User: What surface does this antibody Fv cover on its target, an Enterococcus protein containing a putative pyridoxamine 5'-phosphate oxidase domain?

Target: MNTYETMHKLIQISQTFLISTIDVRGFPTTIVVSPPLQRDGIQMMTFYLNGNGESVENIIRDGKGSVCCYREKSYQSLSLKGKFSIRPFSEEDRALLNQYQLKLDHEEPVTVVFETMIAKVHAEGRTVNLVL

Starting Fv: VH: DVQLQESGPSLVKPSQTLSLTCSVTGDSITKNYWSWIRKFPGNRLEYMGYVSKTGDTLYNPSLKSRISITRDTSKNQYYLDLNSVTTEDTATYYCANRSMKYWGQGTLVTVSA VL: DIVLTQSPATLSVTPGNSVSLSCRASQSVEYNLHWYQQKSHESPRLLIKFAATRLSGIPSRFSGSGSGTDFTLSINSVETEDFGMYFCQQYYGGQLTFGGGTKLEIK

In silico complex, binder last:
Amino acid sequence: MNTYETMHKLIQISQTFLISTIDVRGFPTTIVVSPPLQRDGIQMMTFYLNGNGESVENIIRDGKGSVCCYREKSYQSLSLKGKFSIRPFSEEDRALLNQYQLKLDHEEPVTVVFETMIAKVHAEGRTVNLVL
Amino acid sequence: DVQLQESGPSLVKPSQTLSLTCSVTGDSITKNYWSWIRKFPGNRLEYMGYVSKTGDTLYNPSLKSRISITRDTSKNQYYLDLNSVTTEDTATYYCANRSMKYWGQGTLVTVSA
Amino acid sequence: DIVLTQSPATLSVTPGNSVSLSCRASQSVEYNLHWYQQKSHESPRLLIKFAATRLSGIPSRFSGSGSGTDFTLSINSVETEDFGMYFCQQYYGGQLTFGGGTKLEIK
Repeated sequence: MNTYETMHKLIQISQTFLISTIDVRGFPTTIVVSPPLQRDGIQMMTFYLNGNGESVENIIRDGKGSVCCYREKSYQSLSLKGKFSIRPFSEEDRALLNQYQLKLDHEEPVTVVFETMIAKVHAEGRTVNLVL
Repeated sequence: DVQLQESGPSLVKPSQTLSLTCSVTGDSITKNYWSWIRKFPGNRLEYMGYVSKTGDTLYNPSLKSRISITRDTSKNQYYLDLNSVTTEDTATYYCANRSMKYWGQGTLVTVSA
Repeated sequence: DIVLTQSPATLSVTPGNSVSLSCRASQSVEYNLHWYQQKSHESPRLLIKFAATRLSGIPSRFSGSGSGTDFTLSINSVETEDFGMYFCQQYYGGQLTFGGGTKLEIK
């Protein structure tokens, strides 16, 4: 099985993602978010977040973090370690929002960019680590 | 909606502690990060630090040994204490939220014998 | 520390003309660069955050651009109410610093 194909498929079918950032004390802050707005394979993906939220404050202070998704039925999971950064929320980003995200209507929206450094995939009872 | 107001002395003697209060209305102090900023004569701005939603603080390293930012959630106020002041601490002091969208009016504090 | 250098220090302009204010960071701050206006005897007013996002209520004649180390605030067709000080401010990696300011004055 092609490891990249497995990771791509898992991201494609996932309805929820977990992102983790580092708080001021150095502990992880994990939140549940909608699927990425855009992505380039597993190397880069973007998320719609509230600019006034704790996760954004954490990212500004220290961009290290992780993105996770999983499929319970097939016992598959993907854990990405990498770097978050903030960029302006654009009209191009707004055009990509689904109906649920439009209802969130964040007062100060931002686009959060994640760049993957290490990927860990668990599938078929095995775990594979990739450095990007 | 959100309003901030600084209060405290306008004159402080060298070596004393400068103590200021920021009163916040229109938002709970526990739902945001709250900052102190000062403006020196000559228009130079300096960020002093913040207190987080959970009460944790982050201070400008240049002030770290002298500064304390605290809060009282029951009064919806947060405070600046700056120890061992000198004439170089003469400035207009502002409170603001961390994103600095909302600012107080500023209060001039003169440090003079 | 990340140093922000604003240029020019003073910019004289006739109302109706357009201007660009420069802010240069000593190292990359990505998009974590924000612009403020401060008029005489007033508190600073946030205009632009994250390099290019104009806040609600800020006139469309204000726009920001740039990333990394070089940033620009543009004011298209300056109005008399726009005169005052302009500051850039960065917040990256837990450090928060201001530039020295550009004074925008009537020519």

Model: It covers a helix, neighbouring strands and nearby loops. Numbering sequentially along each chain, the target's helix presents E57, I60 and R61. Heavy Y33, heavy R98 and light Y91 meet E57, while light F50 lies against target I60, I86 and V110. Around them, heavy D56 pairs with target R25, heavy K101 with E107 and E108, and light Y31 rests on R87 and P88.

All structures and binding outcomes here are computed estimates, and none has been measured.

User: With that as the parent sequence, what do heavy R98Q and light G93T do?

Model: The pair is predicted to be deleterious. Glutamine lacks the charge behind R98's salt bridge to target E57, and threonine may constrain the backbone where G93 hydrogen-bonds to target I60. The model cannot place this design reliably, so both explanations are tentative.

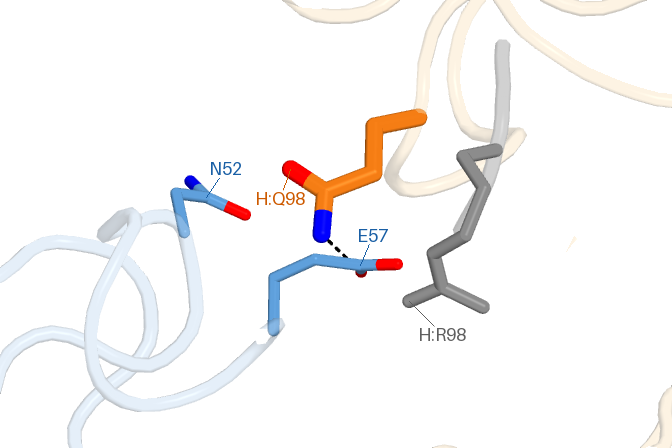
Heavy R98Q near target N52 and E57, with the old side chain gray, the new one orange and target residues blue. These views use one predicted model apiece and draw its polar contacts as dashes; the text goes by what most predictions agree on, which may be fewer bonds.

User: What about heavy Y33F with light Y92G?

Model: This design is much less likely to bind, by the model. Heavy Y33, which lies against target E57, loses its hydroxyl. Light Y92 only grazes target I60 and K83, but replacing its ring with glycine could loosen CDR-L3. With the pose uncertain, the cause stays open.

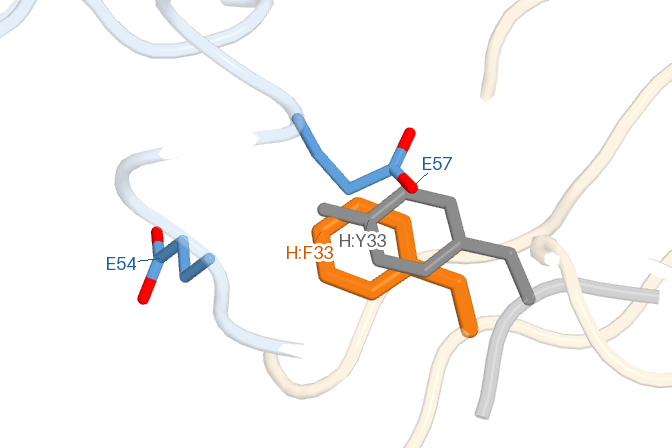
Heavy Y33F beside target E54 and E57.

User: And heavy D56Y together with light Y31H, N32D and T53N?

Model: The set is predicted to be strongly deleterious. Heavy 56 loses the charge that pairs with target R25, and light 31 offers a smaller ring to R87 and P88. Light N32 and T53 have only marginal contacts to lose. No dependable pose emerges, and no single change can be blamed.

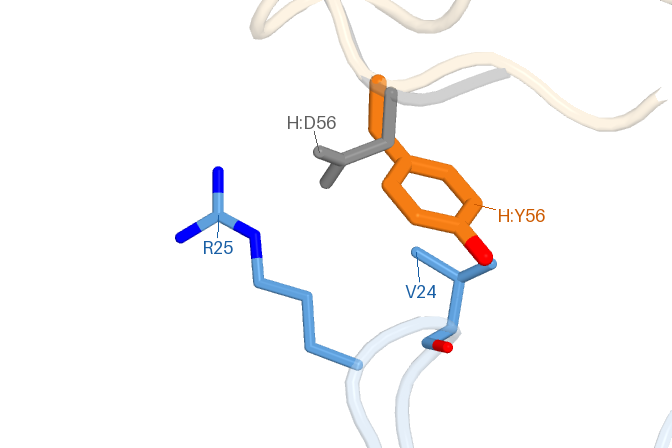
Heavy D56Y, overlaid on the parent's pose, with target V24 and R25.

User: How do heavy S52T and light Y91R fare?

Model: They are predicted to be beneficial, and both enter the parent sequence. Light R91 replaces tyrosine's hydrogen bond to target E57 with a salt bridge, while keeping contact with I60. Arginine plausibly suits a spot where an acid adjoins a hydrophobic residue, since it has a charged tip on a nonpolar stem. Heavy T52 also brushes target V24, which serine does not steadily reach, so either change may contribute.

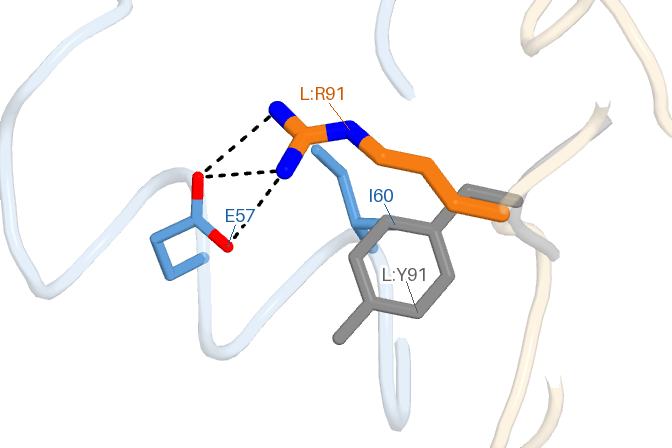
Light Y91R with target E57 and I60.

User: What happens with heavy R98Y and light G94A?

Model: Binding becomes far less likely, by the model. Tyrosine cannot keep heavy R98's salt bridge to target E57. Light G94 just skims target R61, and alanine might restrict the turn there. These are inferences from the parent, as the new design has no trustworthy pose.

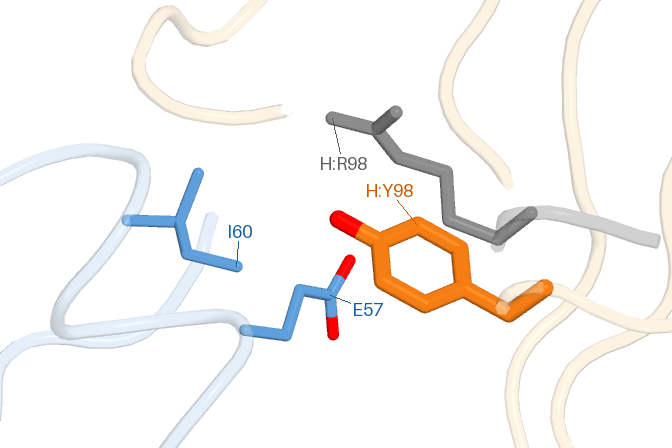
Heavy R98Y near target E57 and I60.

User: And light Y92F alone?

Model: It is predicted to be beneficial and is carried forward. Tyrosine lightly touches target I60 and K83, whereas phenylalanine brushes only I60. A less polar ring may suit that hydrophobic neighbour, but such faint contacts do not really explain the gain.

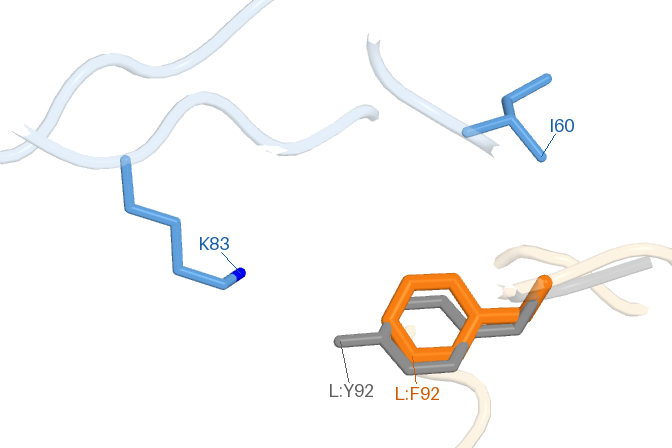
Light Y92F with target I60 and K83.

User: What does heavy T52A do?

Model: It makes the design less likely to bind, by the model, so T52 stays. Threonine's slight contact with target V24 disappears with alanine. Serine also lacks that contact, suggesting that threonine's extra reach is useful.

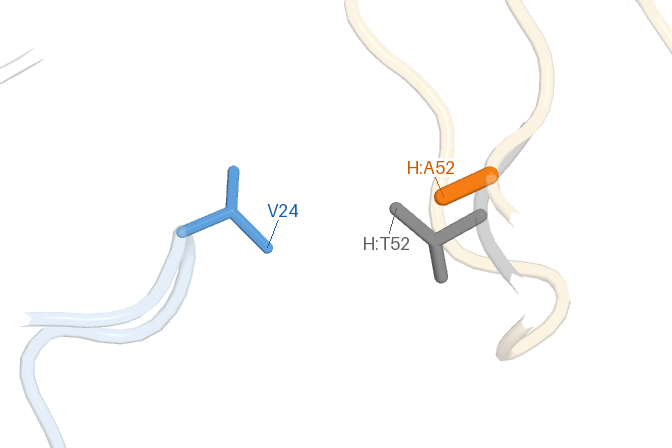
Heavy T52A next to target V24.

User: How about heavy R98H with light G93L?

Model: The combination is predicted to be beneficial and becomes the parent sequence. Heavy H98 lies against target E57 and hydrogen-bonds to it in place of the salt bridge. Light L93 keeps the backbone hydrogen bond to target I60, so that bond does not need glycine.

Elsewhere, heavy Y50 gains a hydrogen bond to target R61 and heavy L58 settles against the same residue, although heavy D56 comes close to the like-charged target D23. The gain may reflect a small shift across the interface.

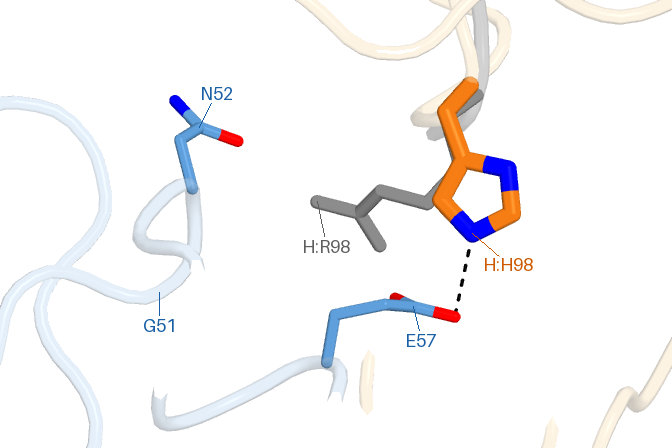
Heavy R98H with target G51, N52 and E57.

User: What follows from light A52V?

Model: The design is more likely to bind, by the model, and V52 is kept. Both side chains sit against target P88, and the larger valine probably covers the proline's nonpolar ring better. The gain comes despite light K49 losing a hydrogen bond to target N52.

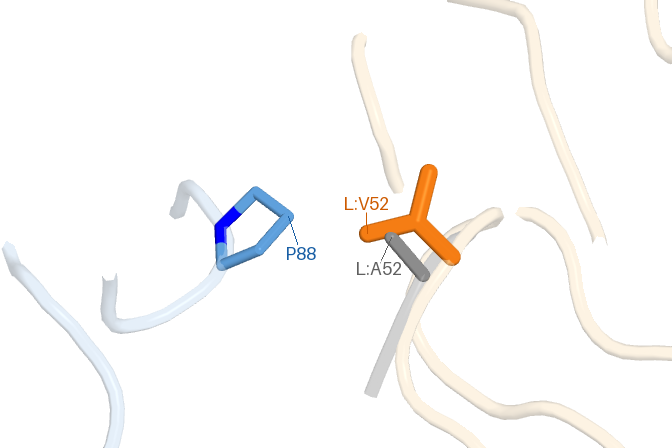
Light A52V against target P88.

User: And light L93F?

Model: That change is predicted to be deleterious, so leucine remains. The backbone hydrogen bond to target I60 survives, leaving the contacts without a clear explanation. A rigid aromatic ring may simply fit this loop less well.

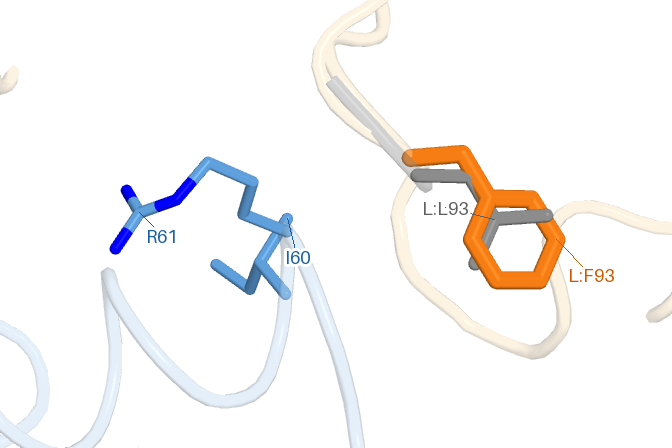
Light L93F beside target I60 and R61.

User: What about heavy K53R and H98R?

Model: Together they are predicted to be neutral, and the parent sequence stands. Heavy R53 reaches the backbone of target N52, where lysine has no steady contact, and heavy R98 restores the salt bridge to E57. Light R91 gains contact with target I60 while light N32 and F92 lose it, so gains and losses may cancel.

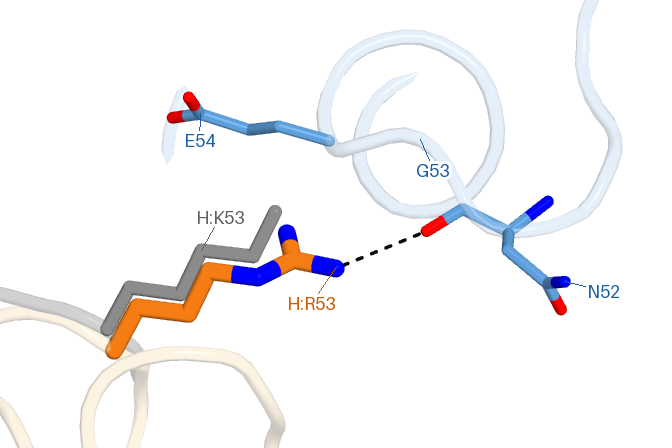
Heavy K53R near target N52, G53 and E54.

User: How does heavy Y50F with light Y31I turn out?

Model: The predicted effect is strongly deleterious. Phenylalanine lacks the hydroxyl with which heavy Y50 bonds to target R61. At light 31, isoleucine replaces a flat ring resting on target R87 and P88 with a branched chain. Either loss could matter, and the resulting pose is too uncertain to say more.

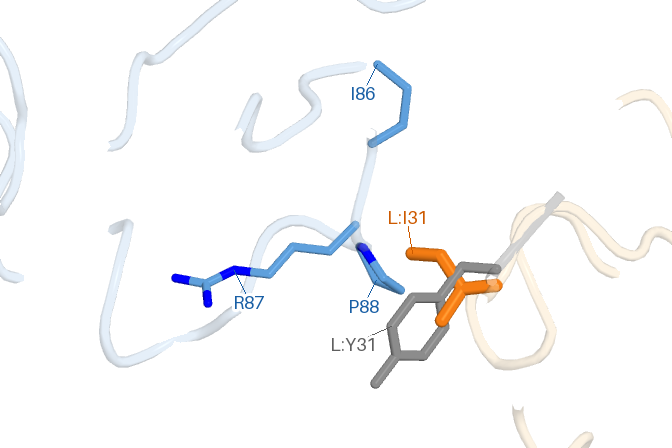
Light Y31I, superimposed on the parent's pose, with target I86, R87 and P88.

User: Suppose the changes are light N32Y and L93Y?

Model: The design is much less likely to bind, by the model. Light Y32 leaves asparagine's contact with target I60 to lie against I86 and hydrogen-bond to its backbone. Light Y93 keeps the backbone bond to I60 and adds a hydrogen bond to K83. However, light R91 loses its salt bridge to E57, and light F92 loses contact with I60. The bulky rings seem to gain peripheral contacts at the expense of central ones.

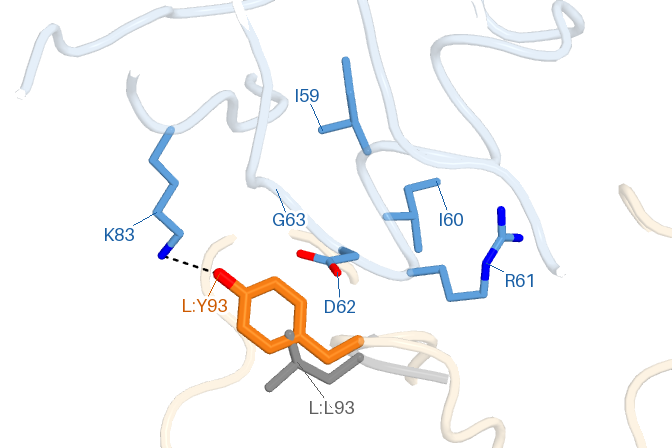
Light L93Y with target residues including I60, R61 and K83.

User: And heavy D56N with light L93R?

Model: This pair is predicted to be deleterious. Heavy N56 still lies against target V24 and R25 and avoids the repulsion from D23, but the salt bridge to R25 becomes a hydrogen bond. Light R93 retains the backbone bond to target I60, while light F92 loses contact there. The lost charge pairing is a plausible cause, though neither change is isolated.

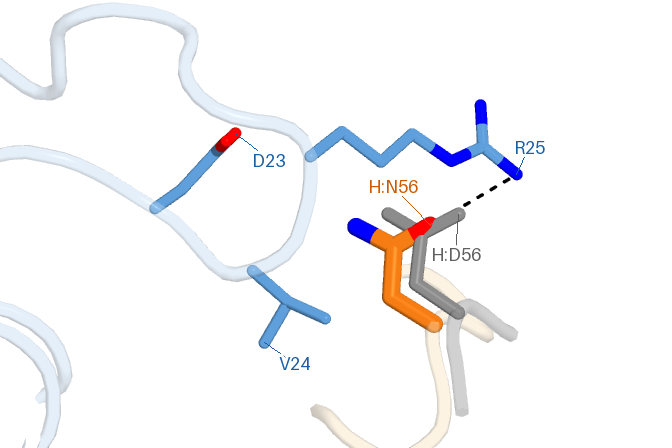
Heavy D56N with target D23, V24 and R25.

User: What do heavy T57A and H98R give?

Model: Binding is about as likely as before, by the model, so neither is adopted. Heavy A57 gives up threonine's faint touch on target V24, while heavy T52 makes firmer contact there. Heavy R98 again forms a salt bridge with target E57, and light R91 again replaces light N32 and F92 against I60. Histidine and arginine appear comparable at heavy 98, although each return to arginine comes with another change.

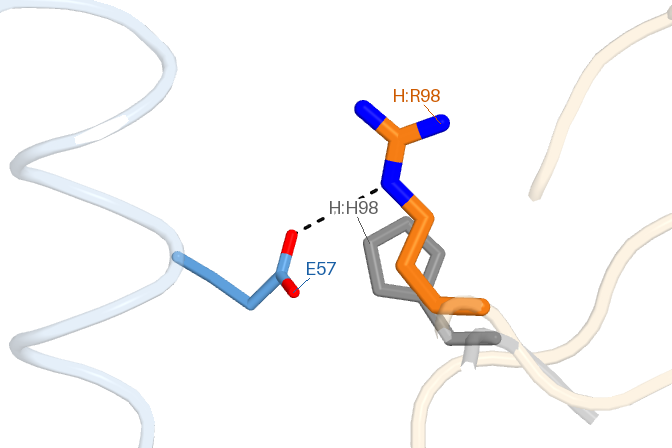
Heavy H98R beside target E57.

User: What about heavy Y33D, K53R and H98R with light K49R?

Model: The set is predicted to be beneficial and joins the parent sequence. Heavy D33 only grazes target E57, where tyrosine makes fuller contact, and heavy R98 regains its salt bridge to that glutamate. Heavy R53 bonds to the backbone of target N52 and lies along E54. Light R49, in the framework, stays against target E108 but trades lysine's salt bridge for a hydrogen bond to the backbone of P109. The contacts of heavy T52 with V24 and light R91 with I60 appear again, as light N32 and F92 withdraw from I60.

K53R with H98R is neutral on its own, which points to Y33D, K49R or their interplay with the rest.

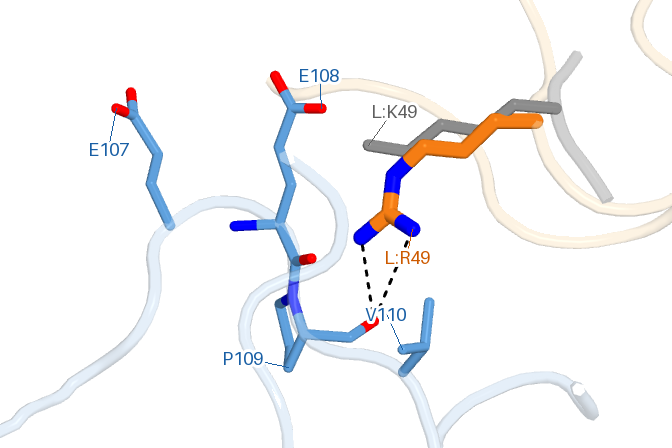
Light K49R with target E107, E108, P109 and V110.

User: And heavy D56L with light N32K?

Model: They are predicted to be strongly deleterious and are not kept. Leucine cannot form heavy D56's salt bridge to target R25. Lysine puts a long, charged chain where light N32 skims the hydrophobic target residues I60 and I86. Both are plausible mismatches, but the model finds no reliable pose.

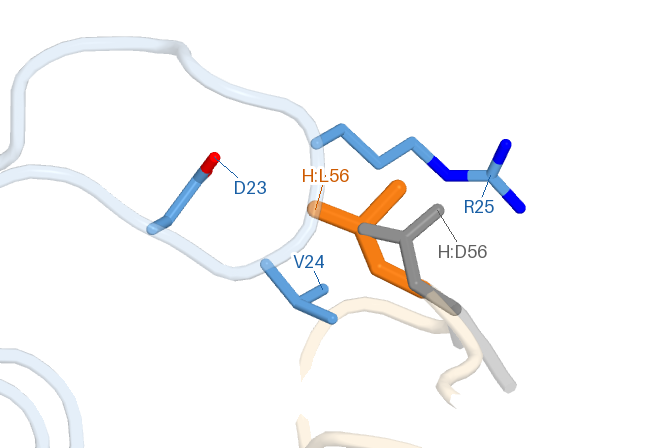
Heavy D56L near target D23, V24 and R25.

User: Which design is best overall?

Model: It is the one carrying heavy Y33D, S52T and K53R with light K49R, A52V, Y91R, Y92F and G93L. By the model, it is far more likely to bind than the starting Fv, and its interface is predicted with confidence.

Final Fv: VH: DVQLQESGPSLVKPSQTLSLTCSVTGDSITKNDWSWIRKFPGNRLEYMGYVTRTGDTLYNPSLKSRISITRDTSKNQYYLDLNSVTTEDTATYYCANRSMKYWGQGTLVTVSA VL: DIVLTQSPATLSVTPGNSVSLSCRASQSVEYNLHWYQQKSHESPRLLIRFAVTRLSGIPSRFSGSGSGTDFTLSINSVETEDFGMYFCQQRFLGQLTFGGGTKLEIK

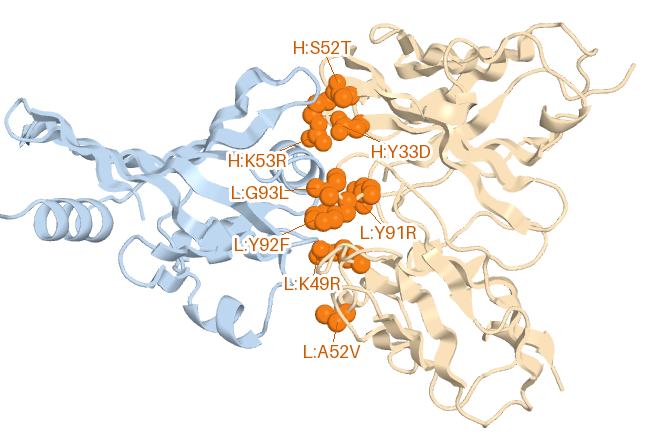
The final complex, with the target pale blue, the binder pale orange and side chains that differ from the start as orange spheres.

User: So what does this target want from a binder?

Model: The predictions favor a centre built around target E57 and I60. E57 is met by arginine at light 91 and arginine or histidine at heavy 98. Light F50 covers the hydrophobic patch of I60, I86 and V110, while light 93 bonds to I60 through its backbone, with leucine preferred over phenylalanine. Phenylalanine is favored next door at light 92.

Around that centre, they favor aspartate at heavy 56 for target R25, threonine at heavy 52 for V24, and tyrosine at heavy 50 for R61. Light Y31 and V52 cover P88, heavy K101 and light R49 address the acidic loop at E107 and E108, and heavy R53 reaches N52 and E54.

The changes to avoid are removing the charge at heavy 56, putting glutamine or tyrosine at heavy 98, replacing light Y31, adding bulk or charge at light 32, and placing phenylalanine or tyrosine at light 93. Most of these warnings rest on combined changes, so they are provisional. Extra contacts at the edge are not favored when they cost those at the centre.